The binder, a nanobody, covered a largely hydrophobic surface on an AMP-binding protein from Paenibacillus, formed by several helices and the neighbouring strands and loops. All structures and binding effects described here were computed, and none was an experimental finding.

Target sequence: MMLCETDLFYEGEKSQLLEVFNTTEASYSQETTIYQLFEEQVERTPDHIAVISGTEQVTYRELNARANRLARKLRKLGVTADNRVGLLAERSVEMIAGILGILKAGGAYVPIDPSYPQERITYMLDDSGSQWLVGNGHLLEKTAFAGQKLELREATV

Starting nanobody sequence: EVQLVESGGGLVQPGGSLRLSCAASGRTSGILIMGWFRQAPGQEREFVALILLILDITDYSDSAKGRFTISRDNAKNTVYLQMNSLKPEDTGVYFCAAKSLSDGGKTYWGQGTQVTVSS

Computed backbone of the complex, before any changes:
Amino acid sequence: MMLCETDLFYEGEKSQLLEVFNTTEASYSQETTIYQLFEEQVERTPDHIAVISGTEQVTYRELNARANRLARKLRKLGVTADNRVGLLAERSVEMIAGILGILKAGGAYVPIDPSYPQERITYMLDDSGSQWLVGNGHLLEKTAFAGQKLELREATV
Amino acid sequence: EVQLVESGGGLVQPGGSLRLSCAASGRTSGILIMGWFRQAPGQEREFVALILLILDITDYSDSAKGRFTISRDNAKNTVYLQMNSLKPEDTGVYFCAAKSLSDGGKTYWGQGTQVTVSS
């Protein structure tokens, strides 16, 4: 059997989640490993159900497609490495697509709990230096934010 | 500002089973990875199992594979470790751990729960 680059990835894959956990390096390295693990799972089991939320179920293939569409829109809006993107969403398939899309665009996601008072939400967005906010439309409408807003449902079509 | 609370430890005979639970509270929305480490007396803390919460992707130590299963509740931020076919070598303090991307990759630890496998 001839050695190739895929054999090296197999050995790295066995330790990837532990290595992400153990690293104290910048979040970029951790985020890269996380979306790579996701994409590898998509390659192995594209038609398996990845997420169930209420009555909605999505496969790895469909979740990846939604995340890719969001990532492309974020890049068009200027998201690059080390940029912070706020995420203000209720737990849902769209929220997971949002996390993956931000990571795929190269950004660092800043999760905001929608149950927080609006003053706290605004403070967290300002403190993090976020210039983009992705989330559910009804949550975005009531949040004061000077940067660009992007509705999850619109961004993942 | 994340608190992790373990439960489910105890005394069990060899070949027995235990189920550990870890509930996360506080600023949990940035936590993507949770799992379990253990420490026997006089030993360093060692990896047991990890789970990527948004996708249920798991990783296990060699000693845990085939005997232990990490899982999470649909309610989120709670993870379990089902330990079957326990051996005296599994004795130790089991620590829940969580990794947050939003806090610069900070790792949070619980206070631990004792597991003793003995006749």

Numbering ran sequentially along each chain, not by an antibody scheme. Initially, the binder's framework and all three CDR loops gathered around the helix bearing target Leu17, Leu18 and Phe21, while CDR2 also reached target Phe38, Ile99 and Leu100.

The first mutant had alanine in place of Gly30, serine in place of Ile33 and methionine in place of Lys99. In CDR1, Gly30 had grazed target Pro111, and Ile33 had rested on target Leu17 and Val20; in CDR3, Lys99 had hydrogen-bonded to the target backbone at Phe21 and Thr23. The mutant was predicted to bind far less avidly than the starting design. No reliable pose emerged, possibly because serine offered less nonpolar surface and methionine could not donate those bonds.

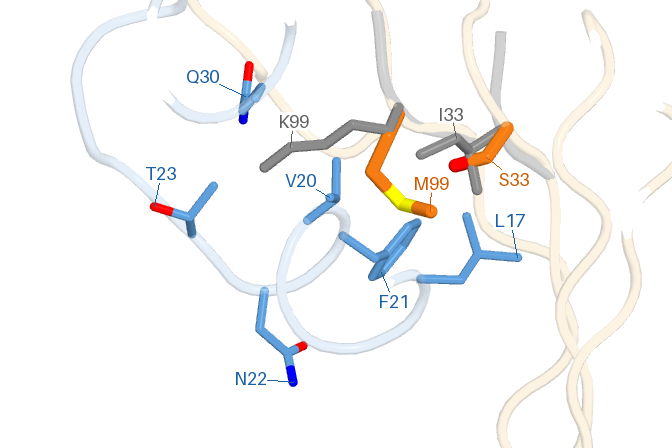
Methionine in place of Lys99 and serine in place of Ile33 (old side chains gray, new orange), with target Leu17, Phe21 and Thr23 in blue. In every panel, a dashed line is a polar contact in that particular model; the text counts only contacts that most of the models share.

Next came isoleucine in place of Asp59, which had leaned from CDR2 against target Leu17, and alanine in place of Gly105, near target Gln30. The computed interface was far worse. Without a dependable pose, the cause remained unclear.

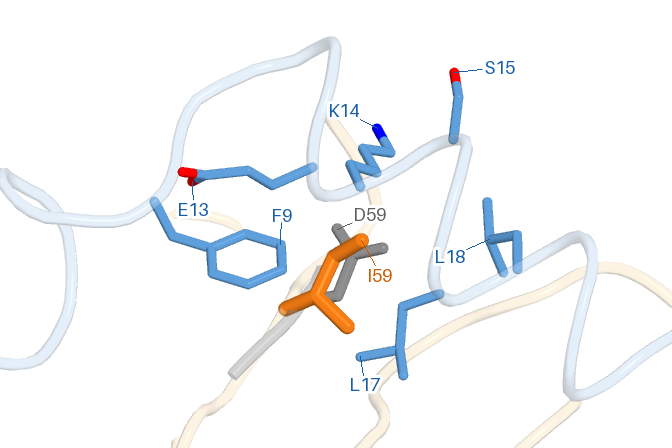
Isoleucine in place of Asp59, with target Lys14, Ser15 and Leu17.

Threonine in place of Ser29, tyrosine in place of Leu32 and glycine in place of Asp59 altered contacts with target Pro111, Tyr109 and Leu17, respectively. Together they greatly hindered predicted binding. The binder could not be placed reliably, and no single change could be blamed.

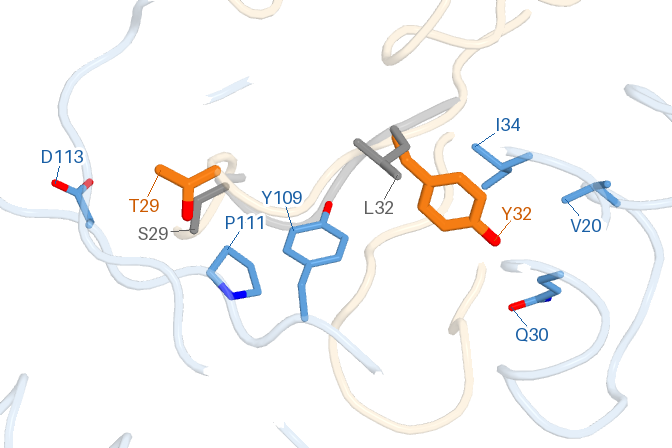
Tyrosine in place of Leu32 and threonine in place of Ser29, with target Tyr109 and Pro111.

Another mutant carried isoleucine in place of Leu32, beside target Tyr109, and phenylalanine in place of both Leu50 and Asp59. Both had touched target Leu17, and the leucine also met Leu18 and Phe21. Modelled binding appeared severely compromised. The pose was uncertain, but two added rings may have crowded that helix.

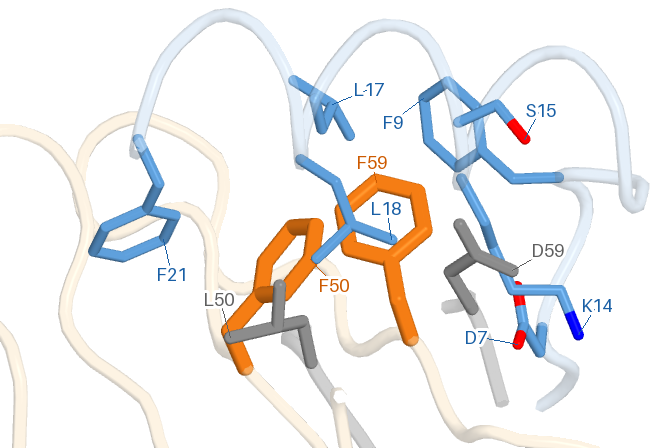
Phenylalanine in place of Leu50 and Asp59, with target Leu17, Leu18 and Phe21.

Threonine in place of Leu32, leucine in place of Asp59 and glycine in place of Ser102 changed the partners of target Tyr109, Leu17 and Pro111. They made predicted binding much weaker, leaving no trustworthy contacts to explain why.

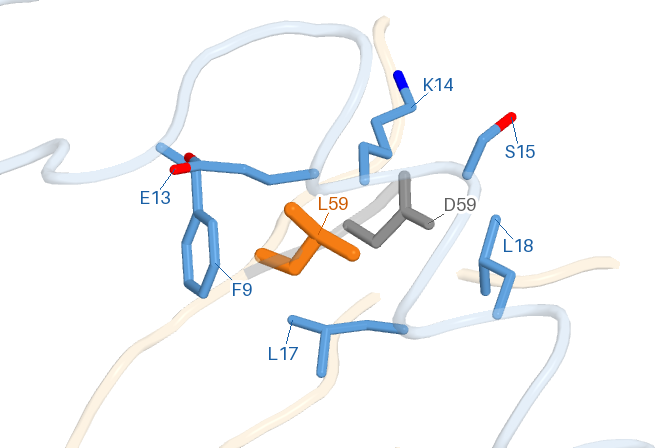
Leucine in place of Asp59, with target Glu13, Ser15 and Leu17.

Phenylalanine in place of Leu52 and leucine in place of Ile54 accompanied arginine in place of Lys99, the donor to the target backbone. Leu52 had contacted target Leu17 and Ile34, and Ile54 had met target Ile99 and Leu100. This mutant was expected to bind far less avidly. No clear pose formed, although each side chain kept its broad chemistry, suggesting that shape mattered.

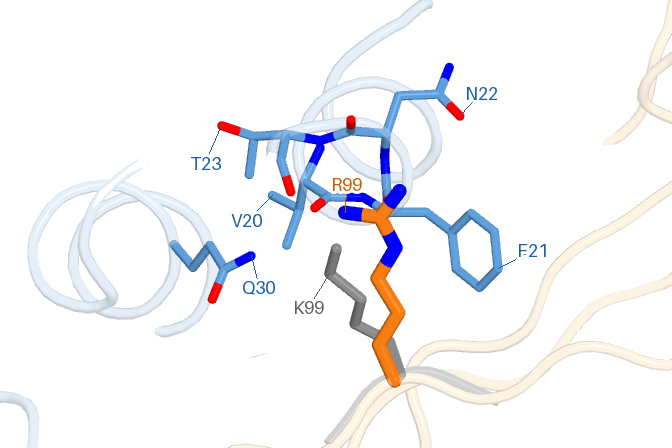
Arginine in place of Lys99, with target Phe21 and Thr23.

Phenylalanine in place of Gly30, which had skimmed target Tyr109 and Pro111, was paired with lysine in place of Ala97, which had sat against target Phe21. The predicted interface was worse than the starting one. In a shifted pose, the ring reached target Leu87, Met95 and Pro111, and the lysine bonded to the backbone of target Phe21. Binder Ser29, Leu32 and Ile33 lost contacts, however, which may have outweighed those gains.

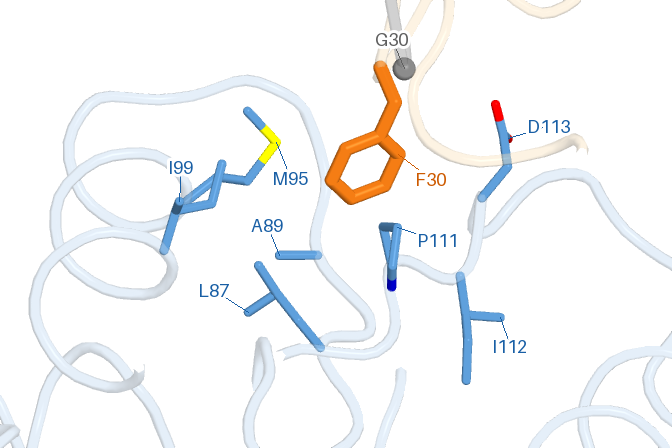
Phenylalanine in place of Gly30, with target Leu87, Met95 and Pro111.

Lysine in place of Arg27, marginally touching target Tyr116, came with leucine in place of Ala97 and methionine in place of Lys99, both against target Phe21. These changes strongly hindered computed binding. No credible pose remained; crowding and lost hydrogen bonds around target Phe21 were plausible causes.

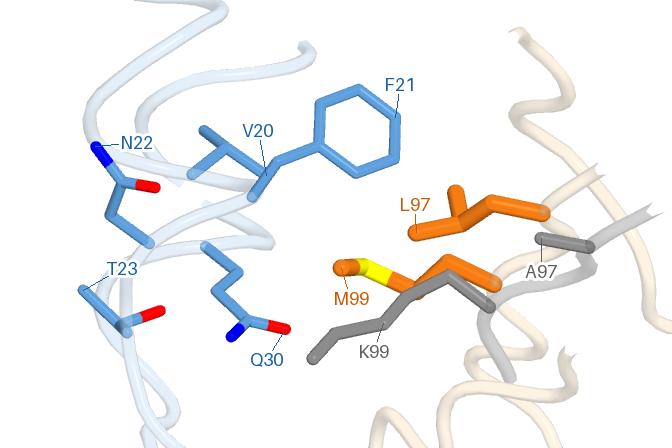
Methionine in place of Lys99 and leucine in place of Ala97, with target Phe21 and Thr23.

The next mutant had aspartate in place of Leu52, lysine in place of Thr58 and glutamate in place of Asp59. All three had bordered target Leu17, the threonine only loosely. Predicted binding appeared badly compromised. The pose was unresolved, perhaps because burying a charge between target Leu17 and Ile34 was costly.

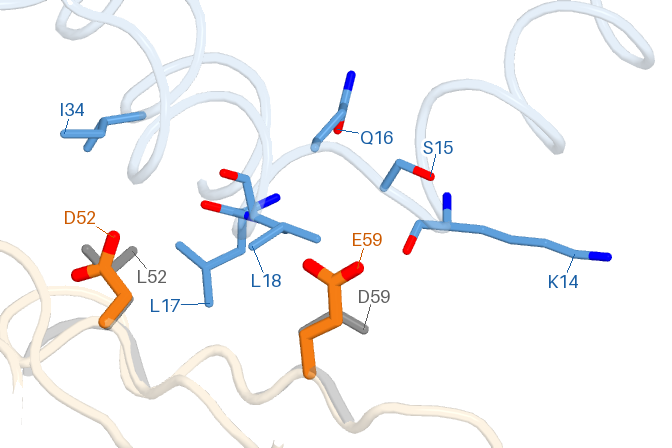
Glutamate in place of Asp59 and aspartate in place of Leu52, with target Leu17 and Ile34.

Asparagine in place of Leu32, valine in place of Ile33 and tyrosine in place of Lys99 affected contacts with target Tyr109, Val20 and Phe21, among others. They made modelled binding weaker. In a different pose, the asparagine bonded to the backbone of target Tyr109, but the valine and tyrosine hardly engaged, probably loosening the hold on the helix.

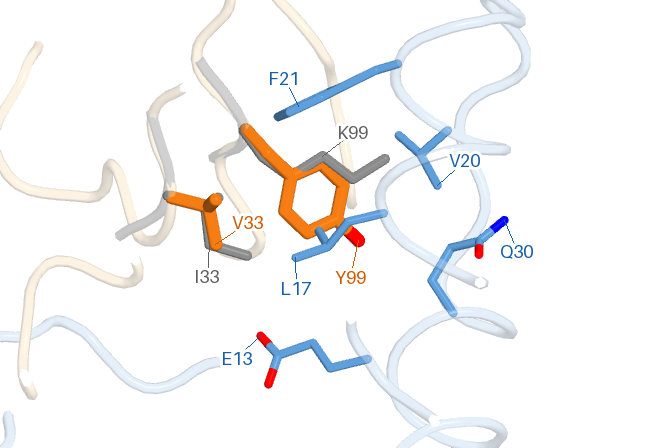
Tyrosine in place of Lys99 and valine in place of Ile33, with target Leu17, Phe21 and Gln30.

Serine in place of Leu55, which had lain against target Phe38, joined tyrosine in place of Thr58 and phenylalanine in place of Ala98, which had brushed target Leu17 and Phe21. The mutant was predicted to bind far less avidly than the starting design, still the best design so far. Its pose was unreliable; lost hydrophobic contact or added bulk could have contributed.

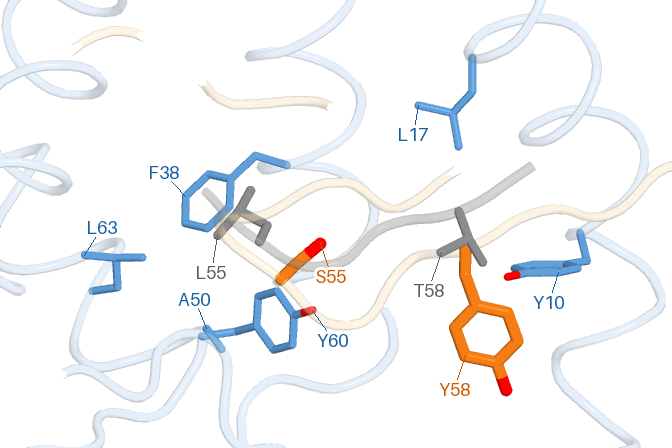
Serine in place of Leu55 and tyrosine in place of Thr58, with target Leu17, Phe38 and Tyr60.

Aspartate in place of Leu32, methionine in place of Ile57 and alanine in place of Ser102 followed. Leu32 and Ser102 had touched target Tyr109 and Pro111, while Ile57 in CDR2 scarcely reached target Leu37 and Gln41. The predicted interface was better, and this became the best design so far. The pose shifted, with the aspartate hydrogen-bonding to target Gln30 and the alanine grazing it. The methionine lay across target Leu37, Phe38, Gln41 and Tyr60, so its longer, flexible chain may have filled space that isoleucine could not.

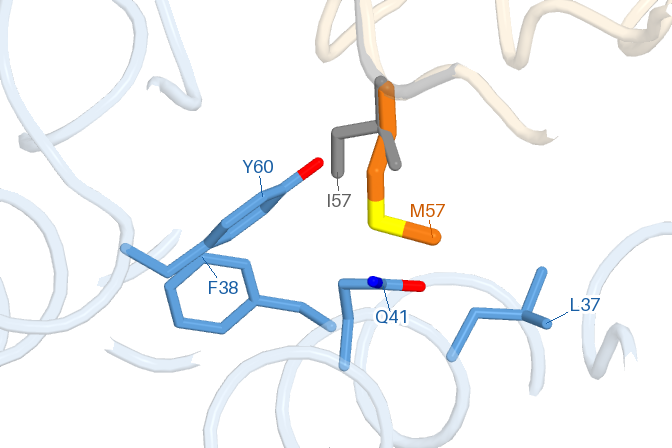
Methionine in place of Ile57, with target Leu37, Phe38, Gln41 and Tyr60.

That design then received valine in place of Ile33 and glutamate in place of Asp59. Ile33 had contacted target Leu17 and Phe21, and Asp59 had hydrogen-bonded to target Ser15 and the Leu17 backbone. The pair greatly hindered predicted binding. No convincing pose survived, suggesting sensitivity to a single methylene group at one or both positions.

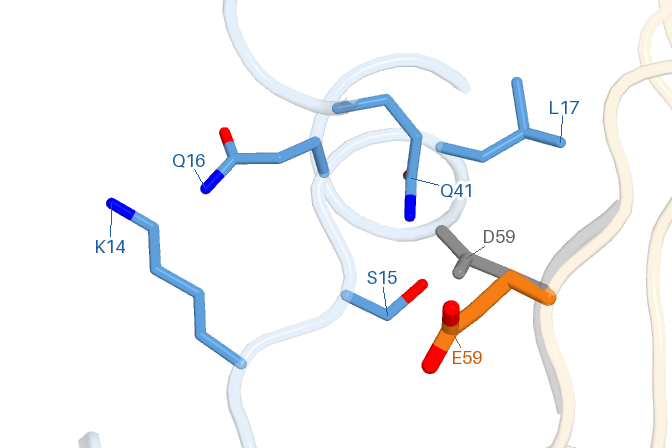
Glutamate in place of Asp59, with target Ser15 and Leu17.

A CDR2 mutant combined phenylalanine in place of Ile54, isoleucine in place of Leu55 and histidine in place of Asp59. Ile54 had touched target Ile34, Ile99 and Tyr109; Leu55, target Ile34, Phe38 and Leu100; and Asp59, target Ser15 and Leu17. The changes appeared to boost modelled binding and were carried forward. As the pose shifted, the phenylalanine settled on target Ile96, Ile99 and Leu100, and the isoleucine on target Phe38 and Ile96. The histidine hydrogen-bonded to target Glu13 and touched Leu37, while binder Asp32 switched to target Tyr109. A broad ring plausibly suited the aliphatic patch, and histidine offered both polarity and packing, though neither was tested alone.

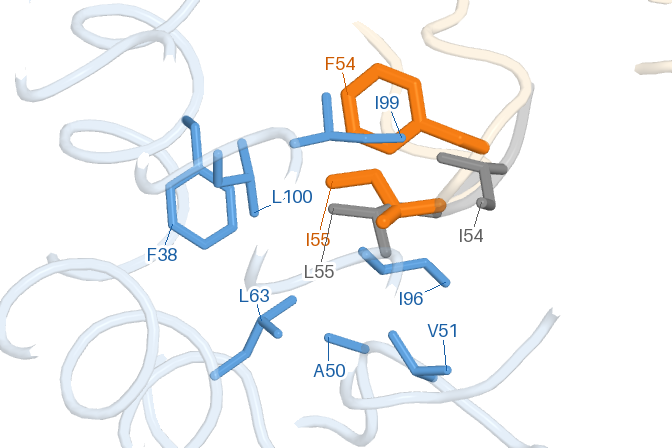
Isoleucine in place of Leu55 and phenylalanine in place of Ile54, with target Phe38, Ile96, Ile99 and Leu100.

Aspartate in place of Gly35 and proline in place of Ala98, both at the fringe of target Phe21, accompanied serine in place of Leu52, which had rested on target Ile34. They made predicted binding weaker than that of the best design so far. The binder sat differently, with the aspartate brushing target Tyr28 and the other two lacking stable contacts. Lost packing or a distorted CDR3 base may have been responsible.

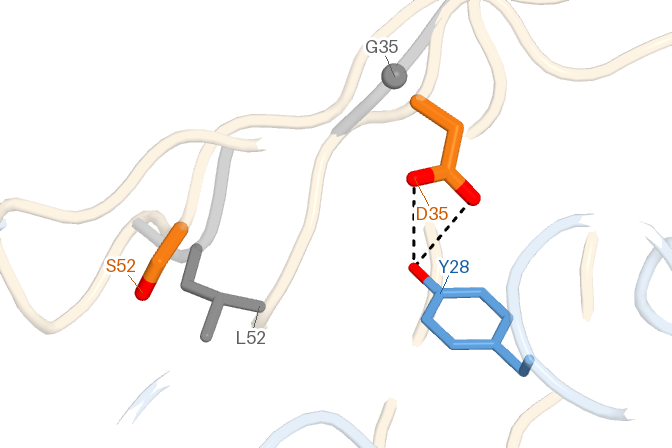
Aspartate in place of Gly35 and serine in place of Leu52, with target Tyr28.

Valine in place of Ile55, which had met target Phe38 and Ile96, came with alanine in place of Asp103, which had formed a salt bridge from CDR3 to target Arg84. The mutant was predicted to bind more avidly, and both changes were kept. The valine retained target Phe38 and made a backbone hydrogen bond to target Tyr60. The alanine touched target Arg84 and Ala108 and preserved a backbone pairing with target Tyr109. The salt bridge thus seemed dispensable, perhaps because it barely repaid the cost of shedding water.

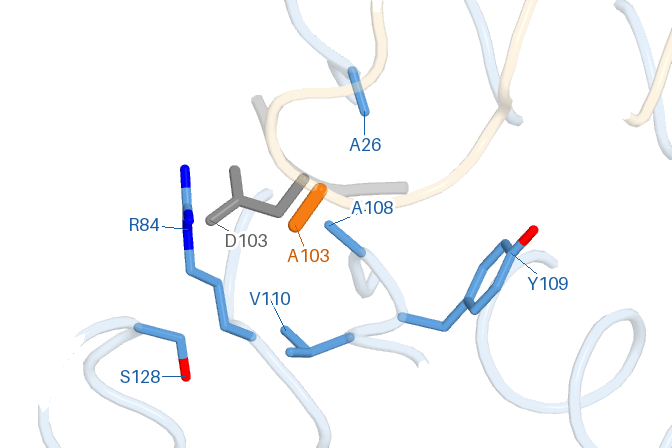
Alanine in place of Asp103, with target Arg84, Ala108 and Tyr109.

Asparagine in place of Phe54, on the target's aliphatic patch, was combined with aspartate in place of Ala98, near target Phe21, and arginine in place of Thr107, which had bonded to the target backbone at Phe21 and Thr23. The computed interface was worse than that of the best design so far. In a shifted pose, the arginine bonded to the target backbone at Phe21 and Asn22, and the aspartate stayed peripheral. The asparagine kept only target Ile96, probably being too small and polar for the patch.

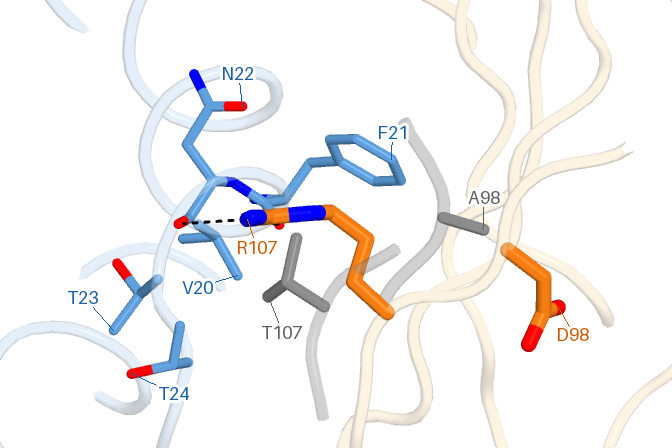
Arginine in place of Thr107 and aspartate in place of Ala98, with target Phe21, Asn22 and Thr23.

The best design overall carried Asp32, Phe54, Val55, Met57, His59, Ala102 and Ala103. Its interface was confidently modelled and predicted to be far better than the starting one.

Final sequence: EVQLVESGGGLVQPGGSLRLSCAASGRTSGIDIMGWFRQAPGQEREFVALILLFVDMTHYSDSAKGRFTISRDNAKNTVYLQMNSLKPEDTGVYFCAAKSLAAGGKTYWGQGTQVTVSS

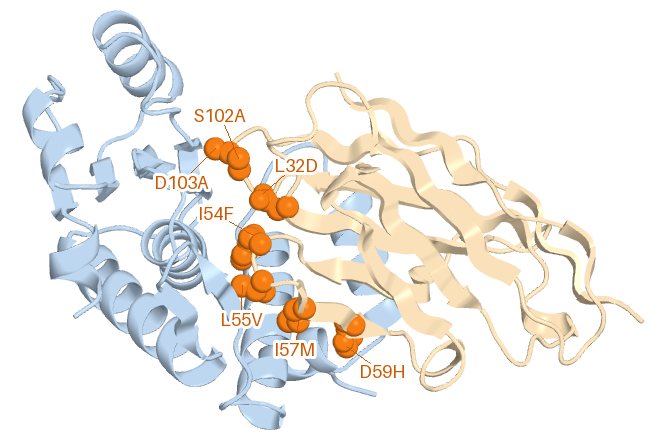
The final complex, with the target pale blue, the binder pale orange and the changed side chains as orange spheres.

The predictions favored a binder with a hydrophobic CDR2: leucine at 52 against target Ile34, an aromatic ring at 54 over target Ile96, Ile99 and Leu100, a compact aliphatic residue at 55 against target Phe38, and methionine at 57 reaching target Leu37. Binder Ile33, Phe37, Phe47, Leu50 and Trp109 covered target Leu17, Leu18 and Phe21, while binder Lys99 and Thr107 hydrogen-bonded to the adjoining backbone. The favored binder also had hydrogen-bonding side chains at 32 and 59 for target Tyr109 and Glu13, and alanines at 102 and 103. Disfavored mutants shortened binder Ile33, replaced Lys99, enlarged Ala97 or Ala98, put polar residues at 52, 54 or 55, or put glutamate, glycine or purely hydrophobic residues at 59. Because changes always came in combination, each of these preferences remained an inference.